Designing a minibinder against a DUF3768 domain-containing protein

The target is a DUF3768 domain-containing protein from Hyphomicrobiales. Its binding site combines helical surfaces, an exposed strand edge and neighbouring loops.

Target sequence: MVLSQSSDHQRKIAILNDAFRSTFLCGSVCVTAGVHLLGNGFVKAALLAVRDFDRFEDANDPYDEHDFGSLVVLERKLFWKIDYYDPSMTHGSEDPANGEITRRVLTVMLAEEY

The starting design is a 94-residue minibinder: RPPDFYQLTQEEILSIWAEDPEEMLKILYDILEALEANPEILLERLRESLKRLYPRFAKYFEEKPPDPEFAEAFREVMMKLFRFAFDGWEEEEQ

Predicted starting complex, target first:
């Protein structure tokens, strides 16, 4: 019971993150200038790889929120992450499990940029 | 730390997907399946995205009529998404 309540909040965050990551709807998608400079074909390949990402492991997802990952696209190591903002995009969200008060931003970056 | 960013609009992302209409349709089915399994992800922002998505594709198909099989699948998934997302709202579907 205690696990289910804490797990429900984290599960809801993961569901919202997975839905956003796999559709790119209901949030903003950003790439770094480094990723952008690699060209539109690379950006498309990177976004499709992020869409299909499913390798959440304890080492890179300790809170089971599905908000970060690393992957290799066309021999470049990338990180992607989802950040949570309030609707004005000026502060962090007060509750990332509440999608109506949260604006999600997915950012794709080169590993060396991080 | 993170370098300068280039923010893509939802329209730019959908334009990349529209270069491959079959992938676009797969994404729409994935959205429908996610909503059916987890209705709590239906958000006002998802409703707004669906409103923007439909006229864009309707205009695209007016100019480039798809084969009947694709057109039927597209209508089916969009009708189901709109019914799911806009319970009691039917004017934009008609």
């Amino acid at each position: 019971m205690v696990l289910s309540q804490s797990s429900d909040h984290q599960r809801k965050i993961a569901i919202l993150n997975d839905a956003f990551r796999s559709t790119f709807l209901c949030g903003s998608v950003c790439v770094t200038a480094g990723v952008h400079l690699l060209g539109n074909g690379f950006v498309k390949a990177a976004l499709l790889a992020v869409r299909d990402f499913d390798r959440f492991e304890d080492a890179n997802d300790p809170y089971d929120e599905h908000d970060f990952g690393s992957l290799v696209v066309l021999e470049r190591k990338l990180f992607w992450k989802i950040d949570y903002y309030d609707p004005s995009m000026t502060h962090g969200s007060e509750d990332p499990a509440n999608g109506e008060i949260t604006r999600r931003v997915l950012t794709v970056m080169l590993a060396e940029e991080y | 730390r993170p370098p300068d960013f280039y923010q893509l609009t939802q329209e730019e992302i959908l334009s990349i997907w529209a270069e491959d209409p079959e992938e676009m349709l797969k994404i729409l089915y994935d959205i429908l399946e996610a909503l059916e399994a987890n209705p709590e992800i239906l958000l006002e922002r998802l409703r707004e995205s669906l409103k923007r998505l439909y006229p864009r594709f309707a205009k695209y198909f007016e100019e480039k009529p798809p084969d009947p099989e694709f057109a039927e699948a597209f209508r089916e998934v969009m009708m189901k998404l709109f019914r799911f997302a806009f319970d009691g709202w039917e004017e934009e579907e008609q």

All structures and outcomes here are computed predictions, untested by experiment. Each candidate is made by editing the best binder so far, called the incumbent, and is compared with it.

What is the expected binding outcome of Ile27→Val with Leu43→Ser? Binding is probably unchanged, so the starting design stays. In the binder's second helix, valine rests against target Thr23, which isoleucine only grazes. In the third helix, serine gives up leucine's contact with target Leu16, keeps Gly99 and adds Glu100. Binder Ser49 also reaches target Leu25, so gains and losses may cancel.

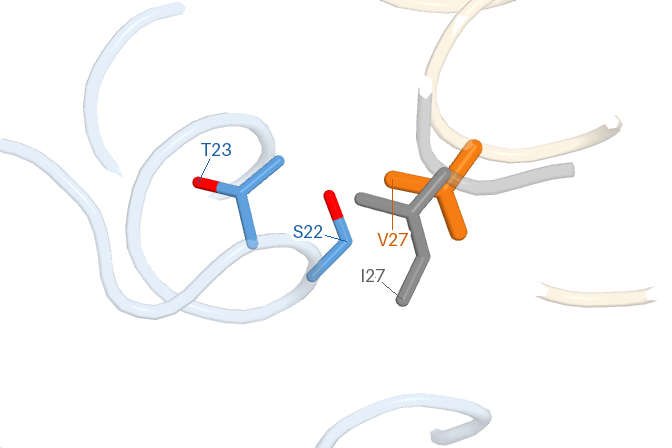
Ile27→Val beside target Ser22 and Thr23, with the old binder laid onto the new pose, the old side chain gray, the new one orange and target residues blue. The close-ups each come from a single predicted structure, whose polar contacts are dashed; a bond that most other predictions lack is treated as absent in the text.

Is Ile16→Asn favourable or unfavourable for binding? It is predicted to be unfavourable. Isoleucine, in the binder's first helix, only brushes target Lys44, and the asparagine variant cannot be placed reliably. That faint contact explains little, though a polar side chain may weaken the helix or its packing.

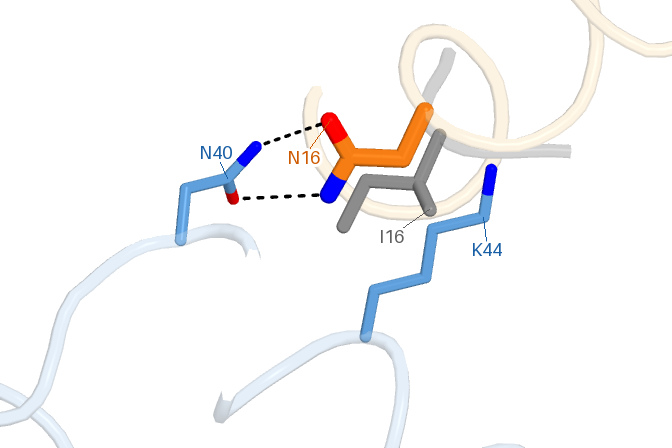
Ile16→Asn beside target Asn40 and Lys44.

Would a candidate with Glu19→Arg and Arg45→Lys lose grip on the target? Yes, its modelled grip loosens. Binder Glu19, in a loop, forms a salt bridge with target Lys44, whereas arginine merely skims target Leu48. In the third helix, lysine keeps target Cys26 and leaves the similarly charged Arg103. Binder Glu40 also loses target Lys12. The broken salt bridge is a plausible cause, but neither edit is tested alone.

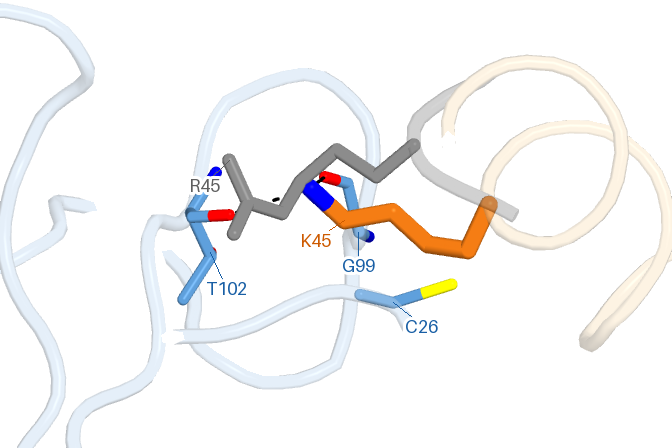
Arg45→Lys beside target Cys26, Gly99 and Thr102, with the old binder laid onto the new pose.

Would swapping the incumbent for a candidate with Tyr6→Arg and Glu23→Trp improve our hit? No, a setback is predicted. On the binder's strand, arginine keeps the backbone hydrogen bond to target Val31 and the contact with His36, but loses tyrosine's packing against Val31. In the second helix, tryptophan retains target Arg51 and adds Phe24 and Leu48. Added nonpolar contact therefore does not ensure a better result.

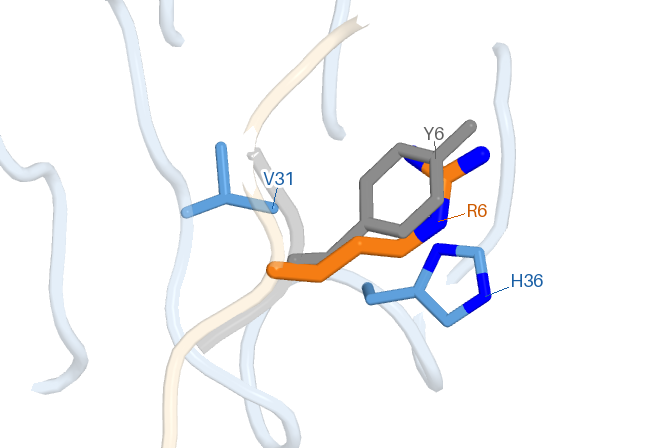
Tyr6→Arg beside target Val31 and His36.

Does Leu43→Trp leave binding increased, decreased or unchanged? Predicted binding is decreased. Leucine lies against target Leu16 and Gly99, while the tryptophan variant has no dependable placement. Since serine is tolerated here alongside Ile27→Val, excess bulk seems a likelier problem than the loss of leucine.

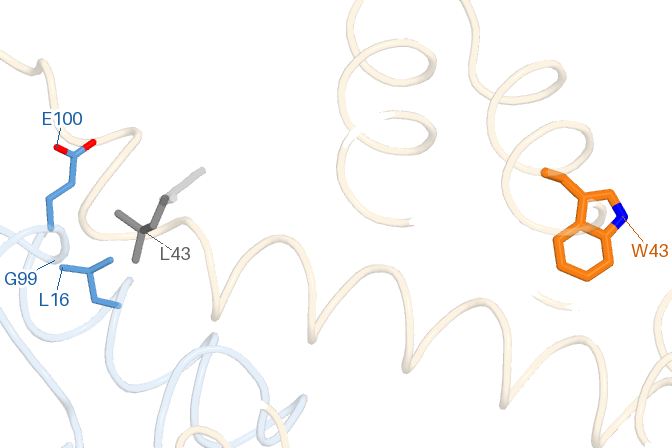
Leu43→Trp beside target Leu16, Gly99 and Glu100, with the variant laid onto the earlier pose.

What should we expect from Leu8→Glu? Binding is probably diminished. Just beyond the binder's strand, leucine makes a backbone hydrogen bond with target Val29 and touches Leu47. Glutamate holds no lasting contact. Binder Thr9 takes over bonding to target Val29, and binder Tyr6 loses its bond to target Val31. A charge on this nonpolar patch appears to disturb the strand pairing.

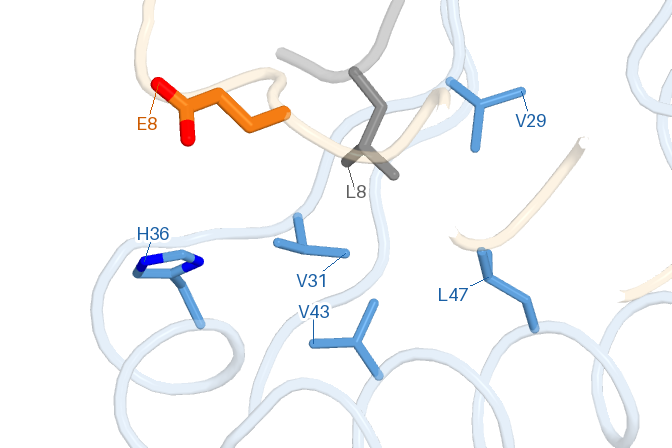
Leu8→Glu beside target Val29, Val31, His36, Val43 and Leu47.

Is Asp4→Glu favourable or unfavourable? Neither; the prediction looks neutral. Both versions of this binder loop residue hydrogen-bond to target Ala33 through the backbone, which presumably makes side-chain length unimportant.

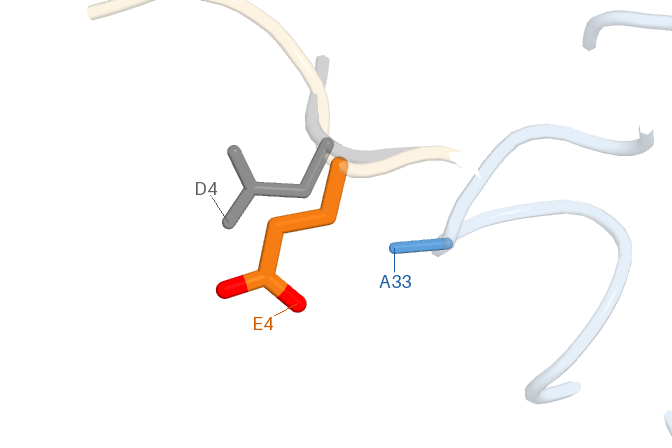
Asp4→Glu beside target Ala33.

Would Arg1→His with Trp17→Phe loosen the binder's grip? No, its predicted grip stays about the same. Neither residue at the binder's tip engages the target steadily. In the first helix, the smaller ring trades target Thr23 for Phe24. That aromatic contact may offset the loss of binder Glu19's salt bridge to target Lys44.

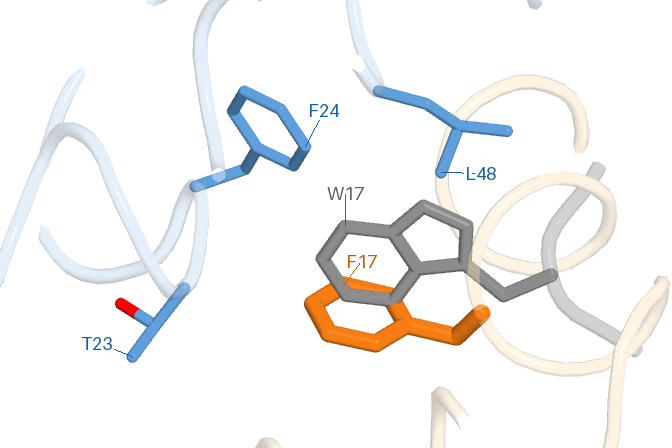
Trp17→Phe beside target Thr23, Phe24 and Leu48.

Would adopting Arg1→Phe improve our hit? No, it is computed to be a lateral change. Neither side chain settles against the target, which is probably why exchanging a charge for a ring matters so little.

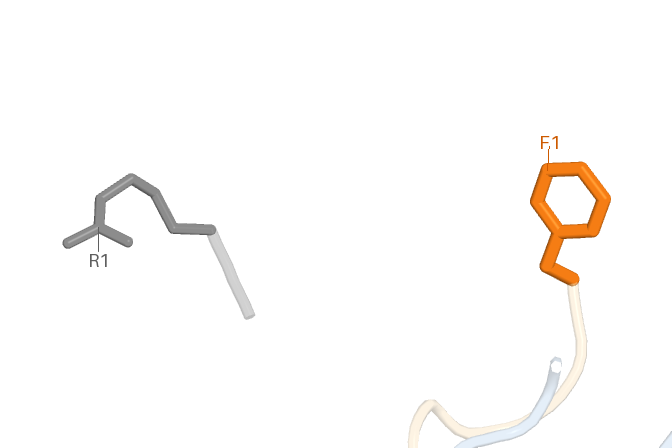
Arg1→Phe, with the old binder laid onto the new pose and no target residue close enough to draw.

Do Trp17→Ala and Leu46→Gln increase binding, decrease it or leave it unchanged? Predicted binding falls sharply. In the incumbent, tryptophan meets target Thr23 and the third-helix leucine covers target Cys26. With one truncated and the other made polar, no reliable arrangement emerges. Lost hydrophobic packing is a reasonable explanation, though each edit's share is unknown.

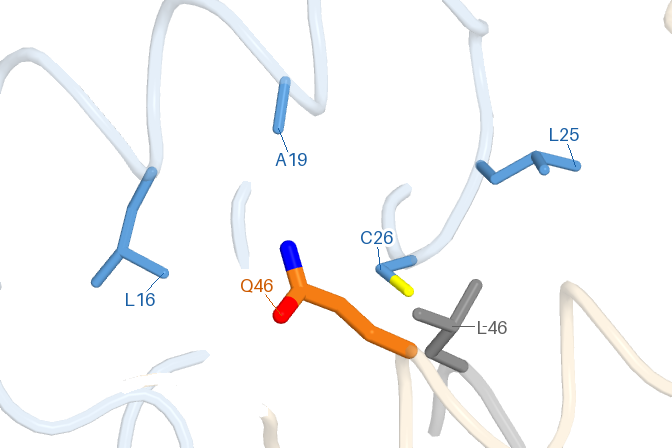
Leu46→Gln beside target Leu16, Ala19, Leu25 and Cys26.

What is the expected outcome of Ile41→Val? Binding is probably unchanged. At the start of the binder's third helix, valine keeps target Leu16 and exchanges Ile15 for Lys12, which also gains a salt bridge with binder Glu40. The smaller branched side chain seems an adequate substitute.

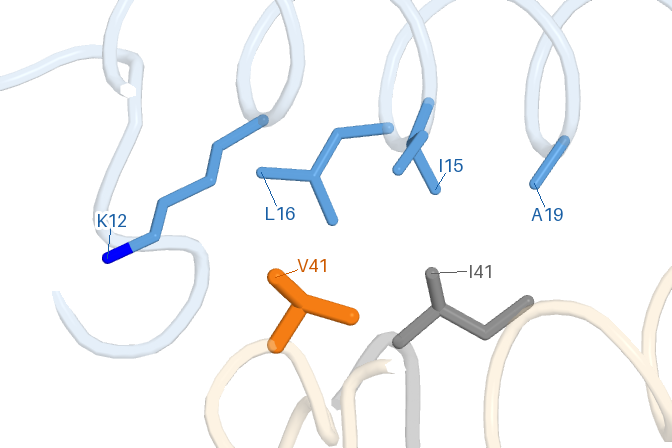
Ile41→Val beside target Lys12, Ile15, Leu16 and Ala19.

Is Ile31→Phe favourable or unfavourable for binding? It is predicted to be favourable, and this candidate replaces the starting design as the incumbent. From the second helix, isoleucine reaches only target Thr23, while phenylalanine spans Ala19, Thr23 and Leu25. Binder Ser49 also gains target Leu25, although binder Glu40 loses target Lys12. The broad ring probably covers this largely nonpolar patch more fully.

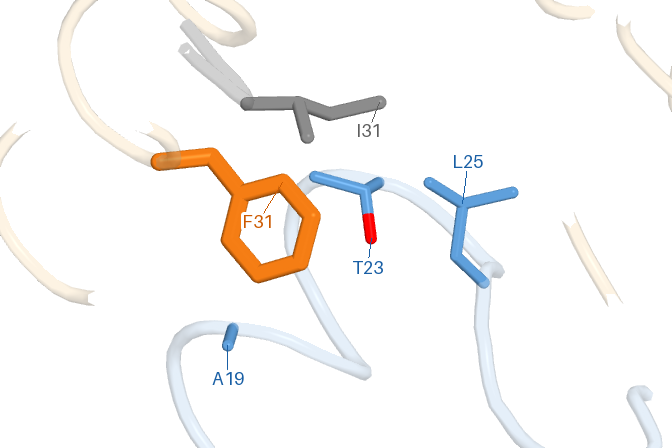
Ile31→Phe beside target Ala19, Thr23 and Leu25.

Would a candidate with Tyr6→Ser and Leu8→Phe lose grip? Yes, its grip is expected to loosen. The original residues form backbone hydrogen bonds with target Val31 and Val29, while their replacements only graze that strand. The binder shifts, its Asp4 losing the bond to target Ala33 and its Gln7 the bond to target Ser28. Shrinking one side chain, enlarging the other, or both may unseat the pairing.

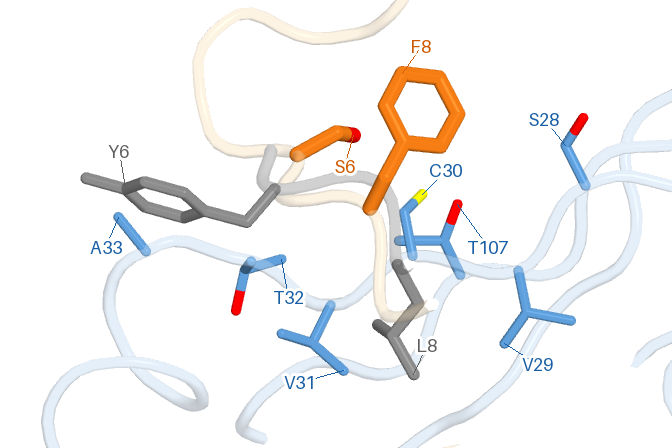
Tyr6→Ser and Leu8→Phe beside target Ser28 through Ala33 and Thr107.

Would adding Ser15→Thr and Ile41→Met to the incumbent improve our hit? No, the prediction is a setback. In the first helix, threonine brushes target Lys44 just as serine does. Methionine trades target Ile15 for Lys12 and Leu16. Valine reaches those same residues without penalty in the starting design, so the contacts do not explain the decline.

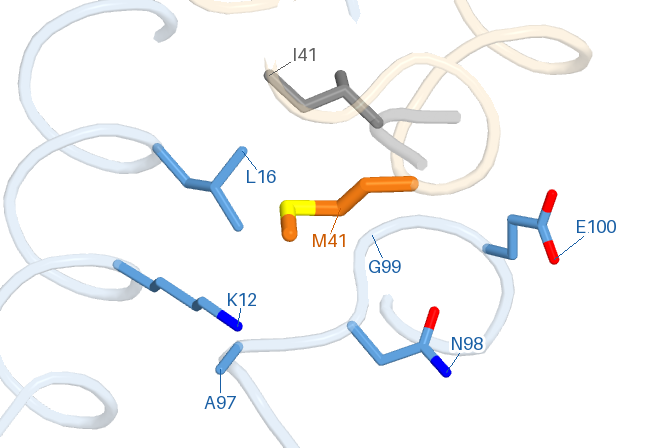
Ile41→Met beside target Lys12, Leu16 and Ala97 through Glu100, with the old binder laid onto the new pose.

Is binding increased, decreased or unchanged by Tyr6→Phe with Asn38→Ser? Computed binding is greatly decreased. Phenylalanine preserves the backbone bond to target Val31 and the packing against Ala33 and His36. Serine, in the loop before the third helix, loses target Ile15. The binder shifts, and its Ile41 and Ser49 leave target Ile15 and Leu25, respectively. This casts suspicion on the loop edit, but the missing tyrosine hydroxyl cannot be excluded.

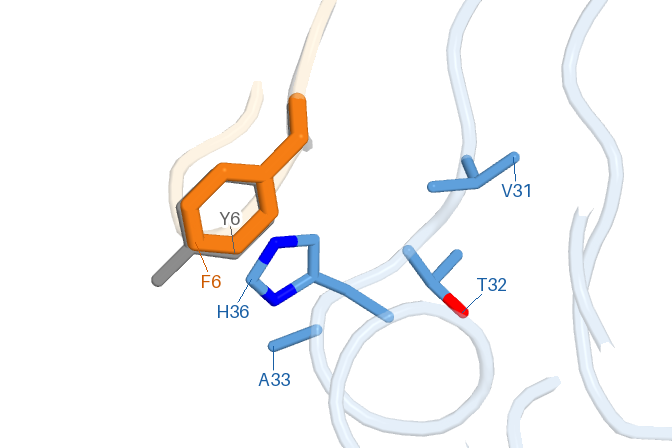
Tyr6→Phe beside target Val31, Thr32, Ala33 and His36.

What is the expected binding outcome of Leu8→Val with Asp20→Glu? Binding is probably much improved, and both edits are kept. Valine retains the backbone bond to target Val29 and the packing against Val29 and Leu47, while exchanging Val31 for Cys30. Binder Gln7 lets go of target Ser28 and Cys30. In the loop after the first helix, glutamate preserves the salt bridge to target Arg51, despite lying near negatively charged Asp52. Valine may suit the extended backbone, and glutamate may reach its partner more easily, but their contributions cannot be separated.

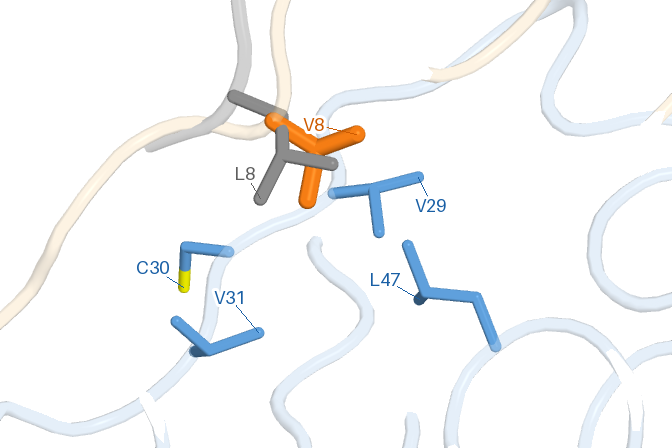
Leu8→Val beside target Val29, Cys30, Val31 and Leu47.

The best design carries Leu8→Val, Asp20→Glu and Ile31→Phe, has a confidently modelled interface, and is predicted to bind far better than the start: RPPDFYQVTQEEILSIWAEEPEEMLKILYDFLEALEANPEILLERLRESLKRLYPRFAKYFEEKPPDPEFAEAFREVMMKLFRFAFDGWEEEEQ

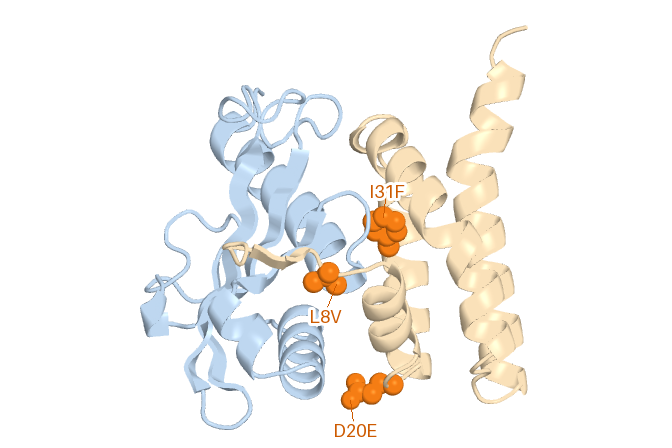
The whole final complex, with the target pale blue, the binder pale orange and side chains that differ from the start as orange spheres.

The predictions favour a binder whose positions 4, 6 and 8 pair through the backbone with target Ala33, Val31 and Val29, with tyrosine at 6 and a compact hydrophobic residue at 8. They also favour nonpolar cover from the helices: binder Ile16 against target Phe24 and Leu47, an aromatic residue at binder position 17, and binder Leu46 against target Cys26. Phenylalanine at binder position 31, over target Ala19, Thr23 and Leu25, is the only gain traced to a single edit. Acidic residues at binder positions 19 and 20 complement target Lys44 and Arg51.

On the binder, the predictions argue against glutamate at 8, asparagine at 16 and tryptophan at 43. Paired edits also suggest caution about reversing the charge at 19, stripping hydrophobic bulk from 17 and 46, placing a ring at 8, or replacing Tyr6 and Asn38. Binder positions 1 and 4 appear indifferent to the side chains tried.